The surface of the Burkholderiaceae high-potential iron-sulfur protein covered by this 80-residue minibinder consisted mostly of loops, together with a short stretch of helix. Its leucine, isoleucine, phenylalanine and methionine side chains were interspersed with serines and glutamine.

Target sequence: MNNSRRQFVVSSLCVAASTMLVRPAHAADDPMLSETDAQARSLGYVSDAAKVDKAKYSAYTQGQSCGTCSLFQPDPDAKAGHCLIFSGKRVAAAGWCSSYSNM

Starting binder sequence: QSDGPMSKKEKKEVAKMLKDVKKKAAKFIKKAKNPNTAELAKNLADNVEDAVKDPAGPGKRAFKFVEAADHLVDVIEALD

Folding the sequences together gives this model.
Amino acid sequence: MNNSRRQFVVSSLCVAASTMLVRPAHAADDPMLSETDAQARSLGYVSDAAKVDKAKYSAYTQGQSCGTCSLFQPDPDAKAGHCLIFSGKRVAAAGWCSSYSNM
Amino acid sequence: QSDGPMSKKEKKEVAKMLKDVKKKAAKFIKKAKNPNTAELAKNLADNVEDAVKDPAGPGKRAFKFVEAADHLVDVIEALD
Repeated sequence: MNNSRRQFVVSSLCVAASTMLVRPAHAADDPMLSETDAQARSLGYVSDAAKVDKAKYSAYTQGQSCGTCSLFQPDPDAKAGHCLIFSGKRVAAAGWCSSYSNM
Repeated sequence: QSDGPMSKKEKKEVAKMLKDVKKKAAKFIKKAKNPNTAELAKNLADNVEDAVKDPAGPGKRAFKFVEAADHLVDVIEALD
């Protein structure tokens, strides 16, 4: 009963608002990239830039994150999204990897 | 940052840049010693092509995608 009522109300009242909330369902459903994934490890991916190994990645500077990366395609909430270098997985906007680019 | 639709000249320029990135990635993949870096280069080339050629695509952001991709092939090669 609640789903039917919510669905009806959203459909009736949110026609104009749906353009602000629409996103690709399949993209948003992709799993988060694991830090233990072989490709993630190859690039030093961490889900939080505070965890970057600065001894190994000495070029890292504060402010670099997936969220500010040229390759990042954010989800609507901007907390996660896709990176062009990783297929089928989402990365955390607060994350980082050694492929960081801000061109 | 420019976000609007690309002109015919800009689309031709982006297509040339994409072709160069794909060629660079293919050359690296042929000599790659590590299957993980080869796969990263392949994924990058495929994903940037898909993003640039998407009919609902990035518009002028396509320039940023191909420029960043060109740089990243060099980074991936250095990891190999």

The binder's second helix lay against target Q39, L43 and the loop from L84 to S87, while its third helix reached target L71, S99 and M103 as well. All structures were computer models, and effects on binding were predicted from them rather than measured. Each variant was made from the best binder so far, called the parent, and compared with it.

The swap L72→A shortened a third-helix leucine that rested against target L71 and S99. The variant gained greatly in predicted affinity and became the parent. A72 met target I85, while binder A68, V75 and L79 picked up target S70, S99 and S42, respectively. Removing bulk probably let the helix settle closer.

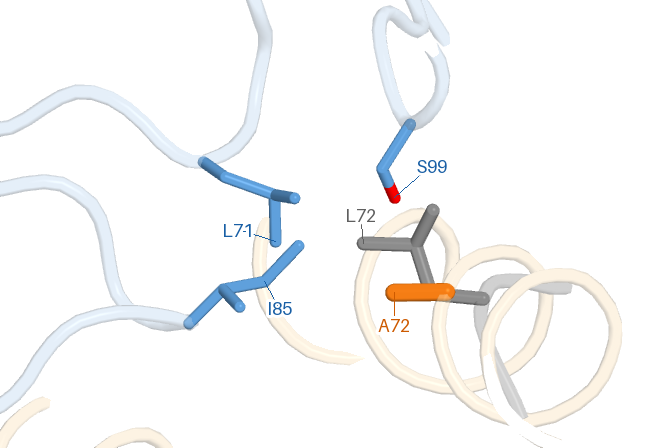
L72→A beside target L71, I85 and S99, with the old side chain gray, the new one orange and target residues blue. Dashes in these pictures mark polar contacts in a single prediction; the text follows the consensus of the predictions, so the two can differ.

E39→T replaced a second-helix glutamate that only grazed target Q39 in this parent. The prediction was near parity, and the parent was retained. Threonine grazed the same residue, suggesting that one marginal contact had replaced another.

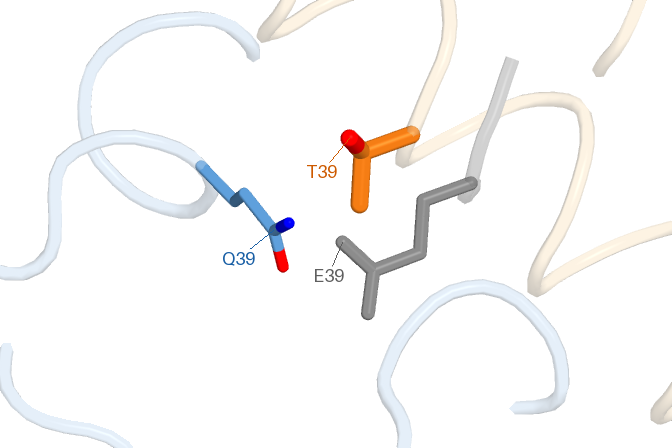
E39→T beside target Q39.

A51→M lengthened a second-helix residue that lightly touched target Q73 and L84. In the modelled complex, this was an affinity-reducing change. Methionine packed against target L84 and binder F65 reached target S70, so the added contacts did not explain the loss.

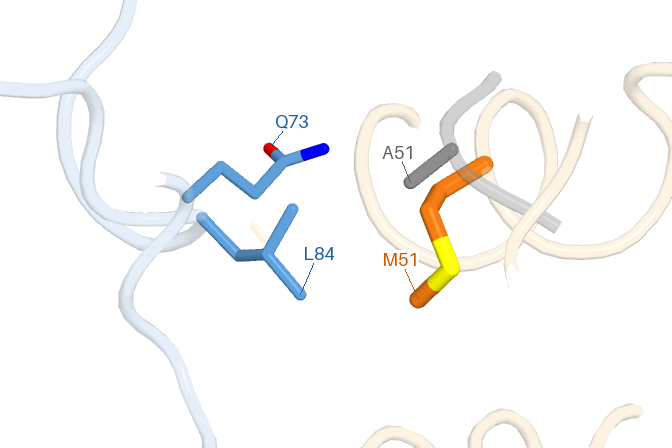
A51→M with target Q73 and L84.

F65→I exchanged a third-helix aromatic ring that lay on target L84. The swap was predicted to tighten binding and was carried forward. I65 only brushed target S70, L71 and L84, but binder A51 now packed against L84, and binder N36 formed a backbone hydrogen bond to target Q39. The smaller residue may have improved the seating of the neighboring helix.

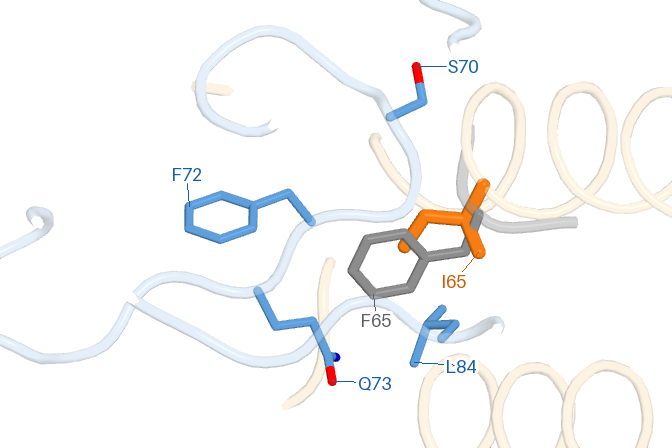
F65→I among target S70, F72, Q73 and L84.

N47→W replaced a second-helix asparagine that packed against target L84 and hydrogen-bonded to its backbone and to target S87. Predicted binding fell far below the parent's. Tryptophan contacted target Q73, H82, L84 and S87 without those bonds, the binder shifted, and its L40 left target L43 and F86. The large ring apparently could not stand in for a compact polar anchor.

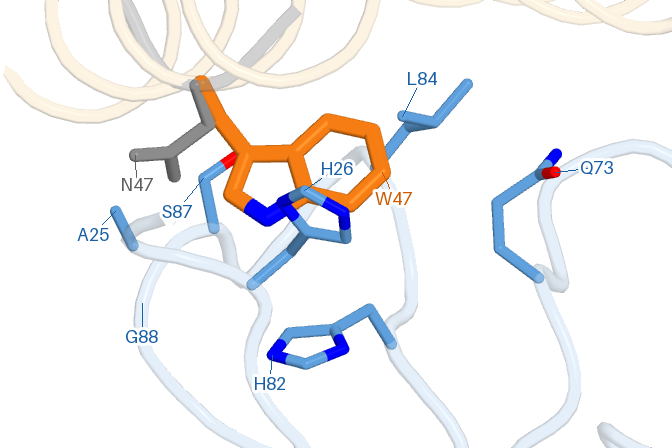
N47→W, with the old binder laid onto the new pose, near target A25, H26, Q73, H82, L84, S87 and G88.

One turn earlier, N43→L altered a residue resting on target S87. With this swap, the models pointed to looser binding. Leucine kept that contact, but binder E39 lost its hydrogen bond to target Q39 and binder A72 left target I85. A nonpolar side chain may have been a poor neighbor for the serine hydroxyl.

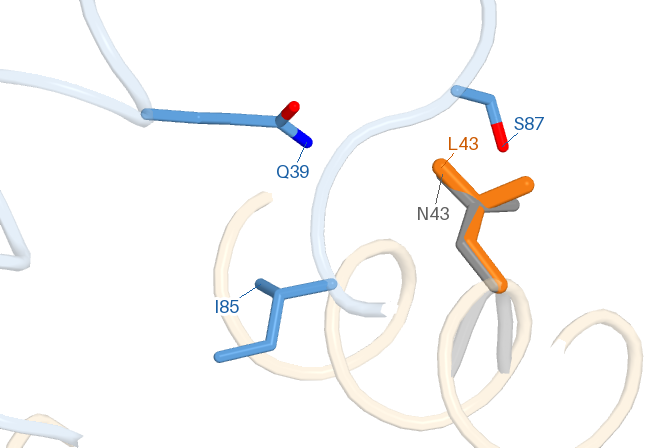
N43→L, with the old binder laid onto the new pose, near target Q39, I85 and S87.

E39→D and E67→D shortened two glutamates, the first now hydrogen-bonded to target Q39 and the second, on the third helix, just reaching target M103. The variant roughly kept its predicted affinity and was not adopted. D39 lost the bond, while binder D67 and K64 packed against M103, changes that were presumably minor or offsetting.

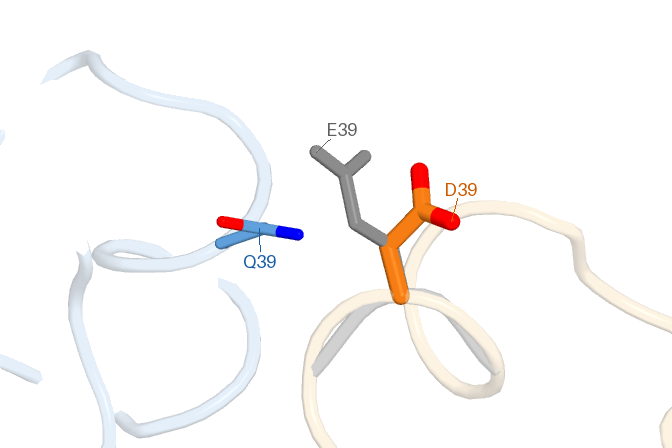
E39→D beside target Q39.

A51→N put an amide where alanine now lay against target L84. Computed affinity stayed about level, leaving the parent in place. Asparagine preserved the packing and hydrogen-bonded to target Q73, a bond that perhaps only repaid the cost of displacing water.

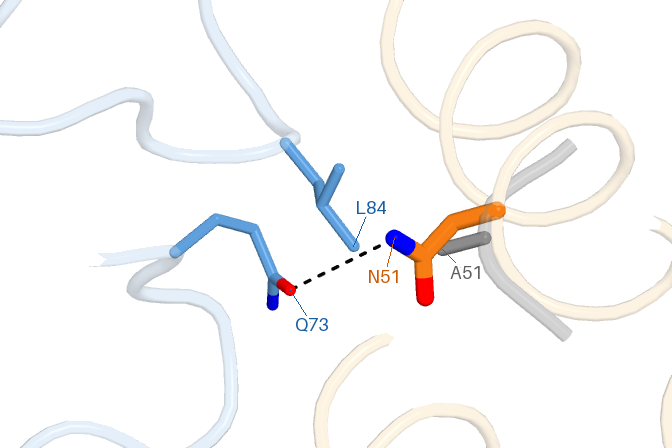
A51→N with target Q73 and L84.

A68→R and L79→V changed third-helix residues that contacted target L71 and target S42 and L43, respectively. For the modelled complex, the pair was strongly affinity-reducing. R68 touched target C69 and L71, while V79 kept S42 but lost L43. Crowding by a charged side chain and lost hydrophobic contact were both plausible causes, and could not be separated.

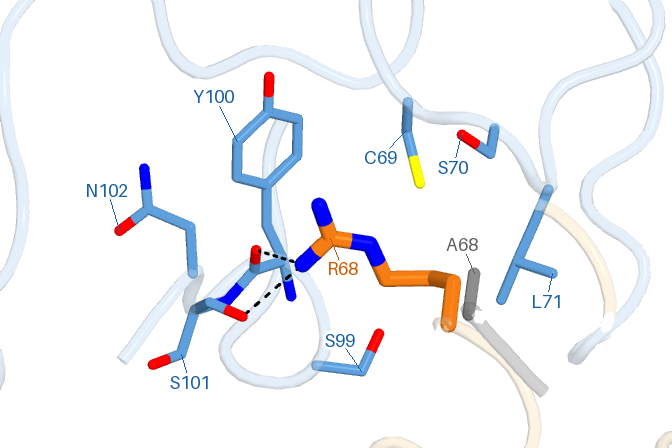
A68→R among target C69, S70, L71 and S99 to N102.

E39→T was then made in the current parent, where the glutamate hydrogen-bonded to target Q39. It was predicted to make little difference and was not kept. Threonine only skimmed Q39, and binder N36 lost its backbone bond there too, suggesting that neither bond contributed much.

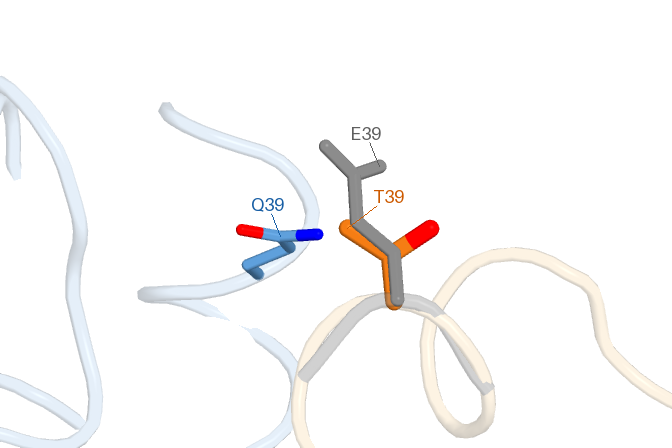
E39→T next to target Q39.

L40→Y and L79→D replaced a second-helix leucine lying on target Q39, L43 and F86 and a third-helix leucine on target S42 and L43. In predicted binding, the variant greatly underperformed the parent. Y40 hydrogen-bonded to the backbone of target A38 and Q39, and D79 to target S42, but neither packed against L43 or F86. The new polar bonds probably could not repay the lost hydrophobic burial, although neither swap was tested alone.

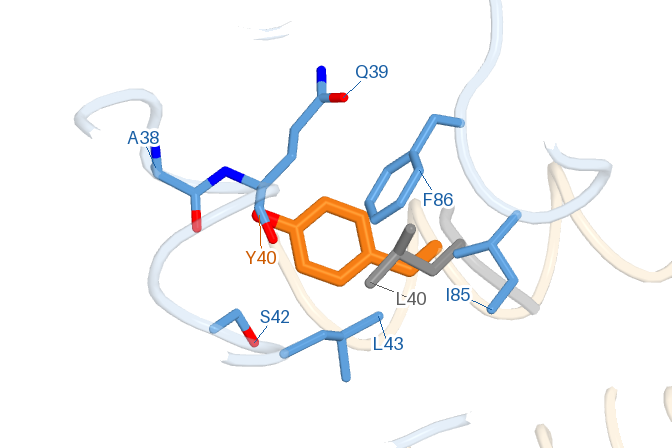
L40→Y among target A38, Q39, S42, L43, I85 and F86.

K64→T changed a third-helix lysine in glancing contact with target S70 and M103. Introducing it loosened predicted binding. Threonine packed against M103 and binder N43 gained hydrogen bonds to target I85 and S87, but binder L44 and V48 lost their packing on target I85 and L84, respectively. That indirect loss may have outweighed the gains.

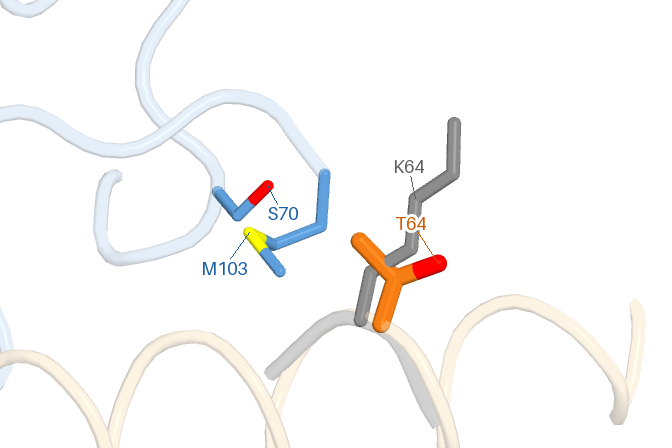
K64→T with target S70 and M103.

A68→L enlarged the alanine facing target L71. The variant suffered a large loss of predicted affinity. Leucine reached target S70, L71 and M103, yet its bulk probably disturbed the close approach of the helix, a reading consistent with the earlier arginine variant.

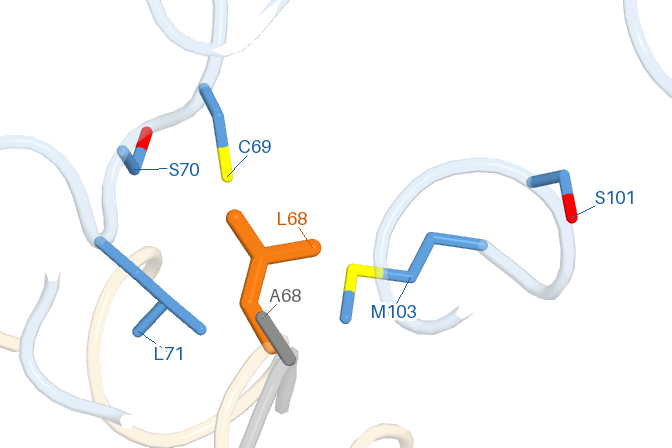
A68→L among target C69, S70, L71, S101 and M103.

E39→Y and H71→F replaced the glutamate bonded to target Q39 and a third-helix histidine resting on target M103. The result was approximate parity in predicted affinity, and the parent stood. Y39 packed against Q39, and F71 against target S99, S101 and M103. With contacts both gained and lost elsewhere, the rings seemed merely tolerated.

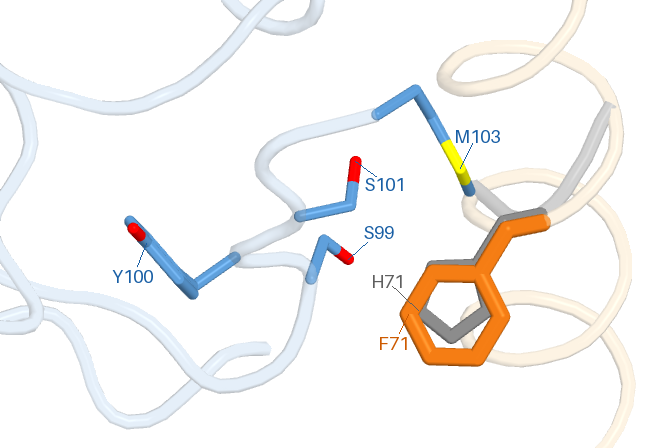
H71→F with target S99, Y100, S101 and M103.

L44→S and A68→E changed a second-helix leucine on target L84 and I85 and the alanine on target L71. Together they were computed to be strongly affinity-reducing. The binder could not be placed reliably, so no new contacts could be assigned. Lost hydrophobic packing, a larger charged residue beside L71, or both may have been responsible.

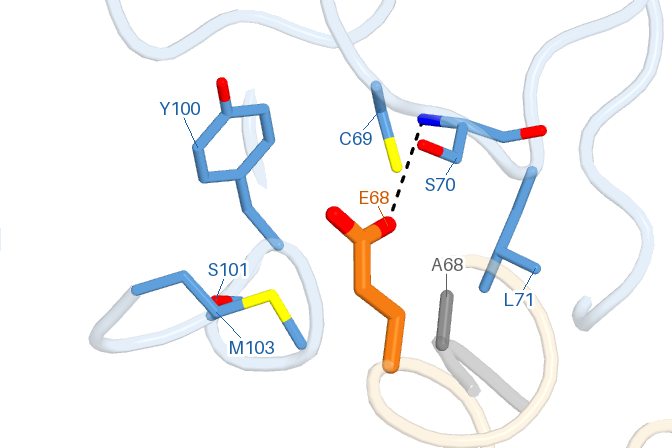
A68→E among target C69, S70, L71, Y100, S101 and M103.

N43→S shortened the asparagine against target S87. Binding was predicted to be much the same, and the swap was not retained. Serine hydrogen-bonded to S87 which, set beside the leucine result, suggested a preference for a polar residue here.

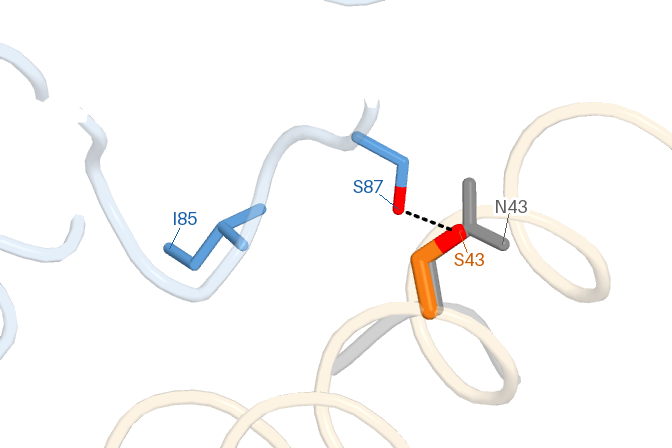
N43→S with target I85 and S87.

T37→L and I76→F altered residues on the second and third helices, neither in steady contact with the target in this parent. The variant outperformed the parent in predicted binding and replaced it. L37 met target S42, and F76 lay on target L43 and I85. Binder L40 and L44 gained target I85 and L71, respectively, although some contacts elsewhere lapsed. Fuller coverage of the hydrophobic patch was the likely benefit, but neither swap could be credited alone.

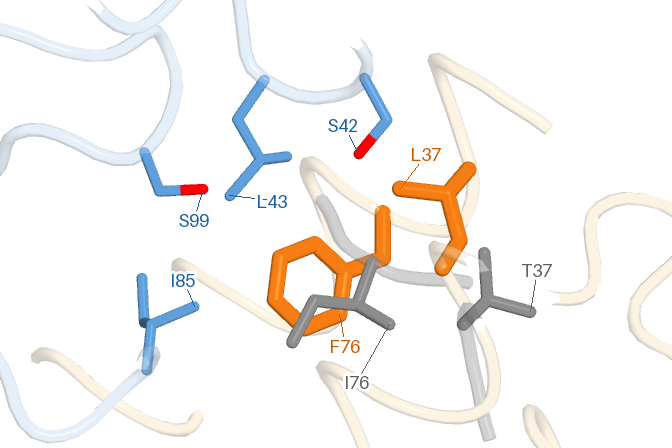
I76→F and T37→L with target S42, L43, I85 and S99.

D54→N and K64→A neutralized a loop aspartate without a lasting target contact and the lysine now resting on target M103. With both introduced, predicted binding held about steady, and the parent remained. N54 found no partner, while A64 still met M103, suggesting that the lysine's charge was dispensable in this setting.

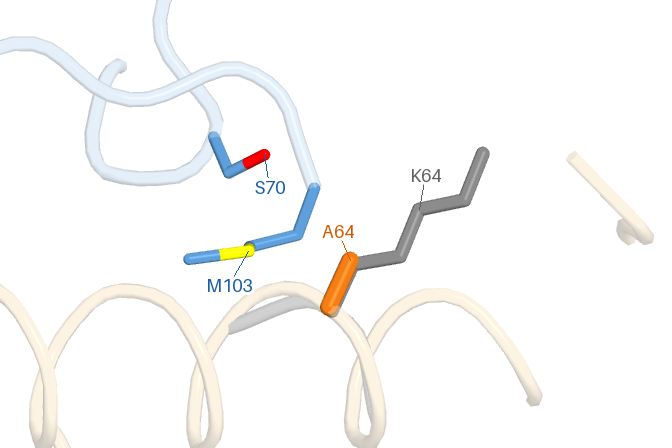
K64→A with target S70 and M103.

The best design overall carried T37→L, F65→I, L72→A and I76→F. It was predicted to bind far better than the starting binder, with a confidently modelled interface.

Final binder sequence: QSDGPMSKKEKKEVAKMLKDVKKKAAKFIKKAKNPNLAELAKNLADNVEDAVKDPAGPGKRAFKIVEAADHAVDVFEALD

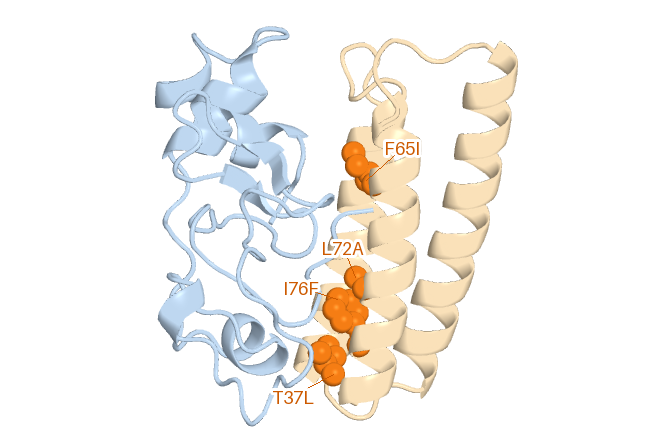
The final complex, with the target pale blue, the binder pale orange and side chains that differ from the start as orange spheres.

Taken together, the predictions favored hydrophobic coverage of target L43, L71, L84, I85 and F86, supplied chiefly by binder L40, L44, F76 and L79, with L37 alongside, although the evidence for these positions came from paired swaps. They also favored a compact hydrogen-bonding residue, binder N47, against the backbone of target L84 and against S87. Along the third helix, less bulk was preferred at several positions: alanine at 68 and 72, and isoleucine over phenylalanine at 65.

Binder position 39 accepted varied side chains, 43 suited asparagine or serine over leucine, 51 took alanine or asparagine over methionine, and 64 tolerated alanine in a paired swap but fared worse with threonine. The changes most disfavored by the predictions were enlarging position 68, placing tryptophan at 47, and combinations that made the interface leucines polar. Added contacts or hydrogen bonds alone were no assurance of tighter predicted binding.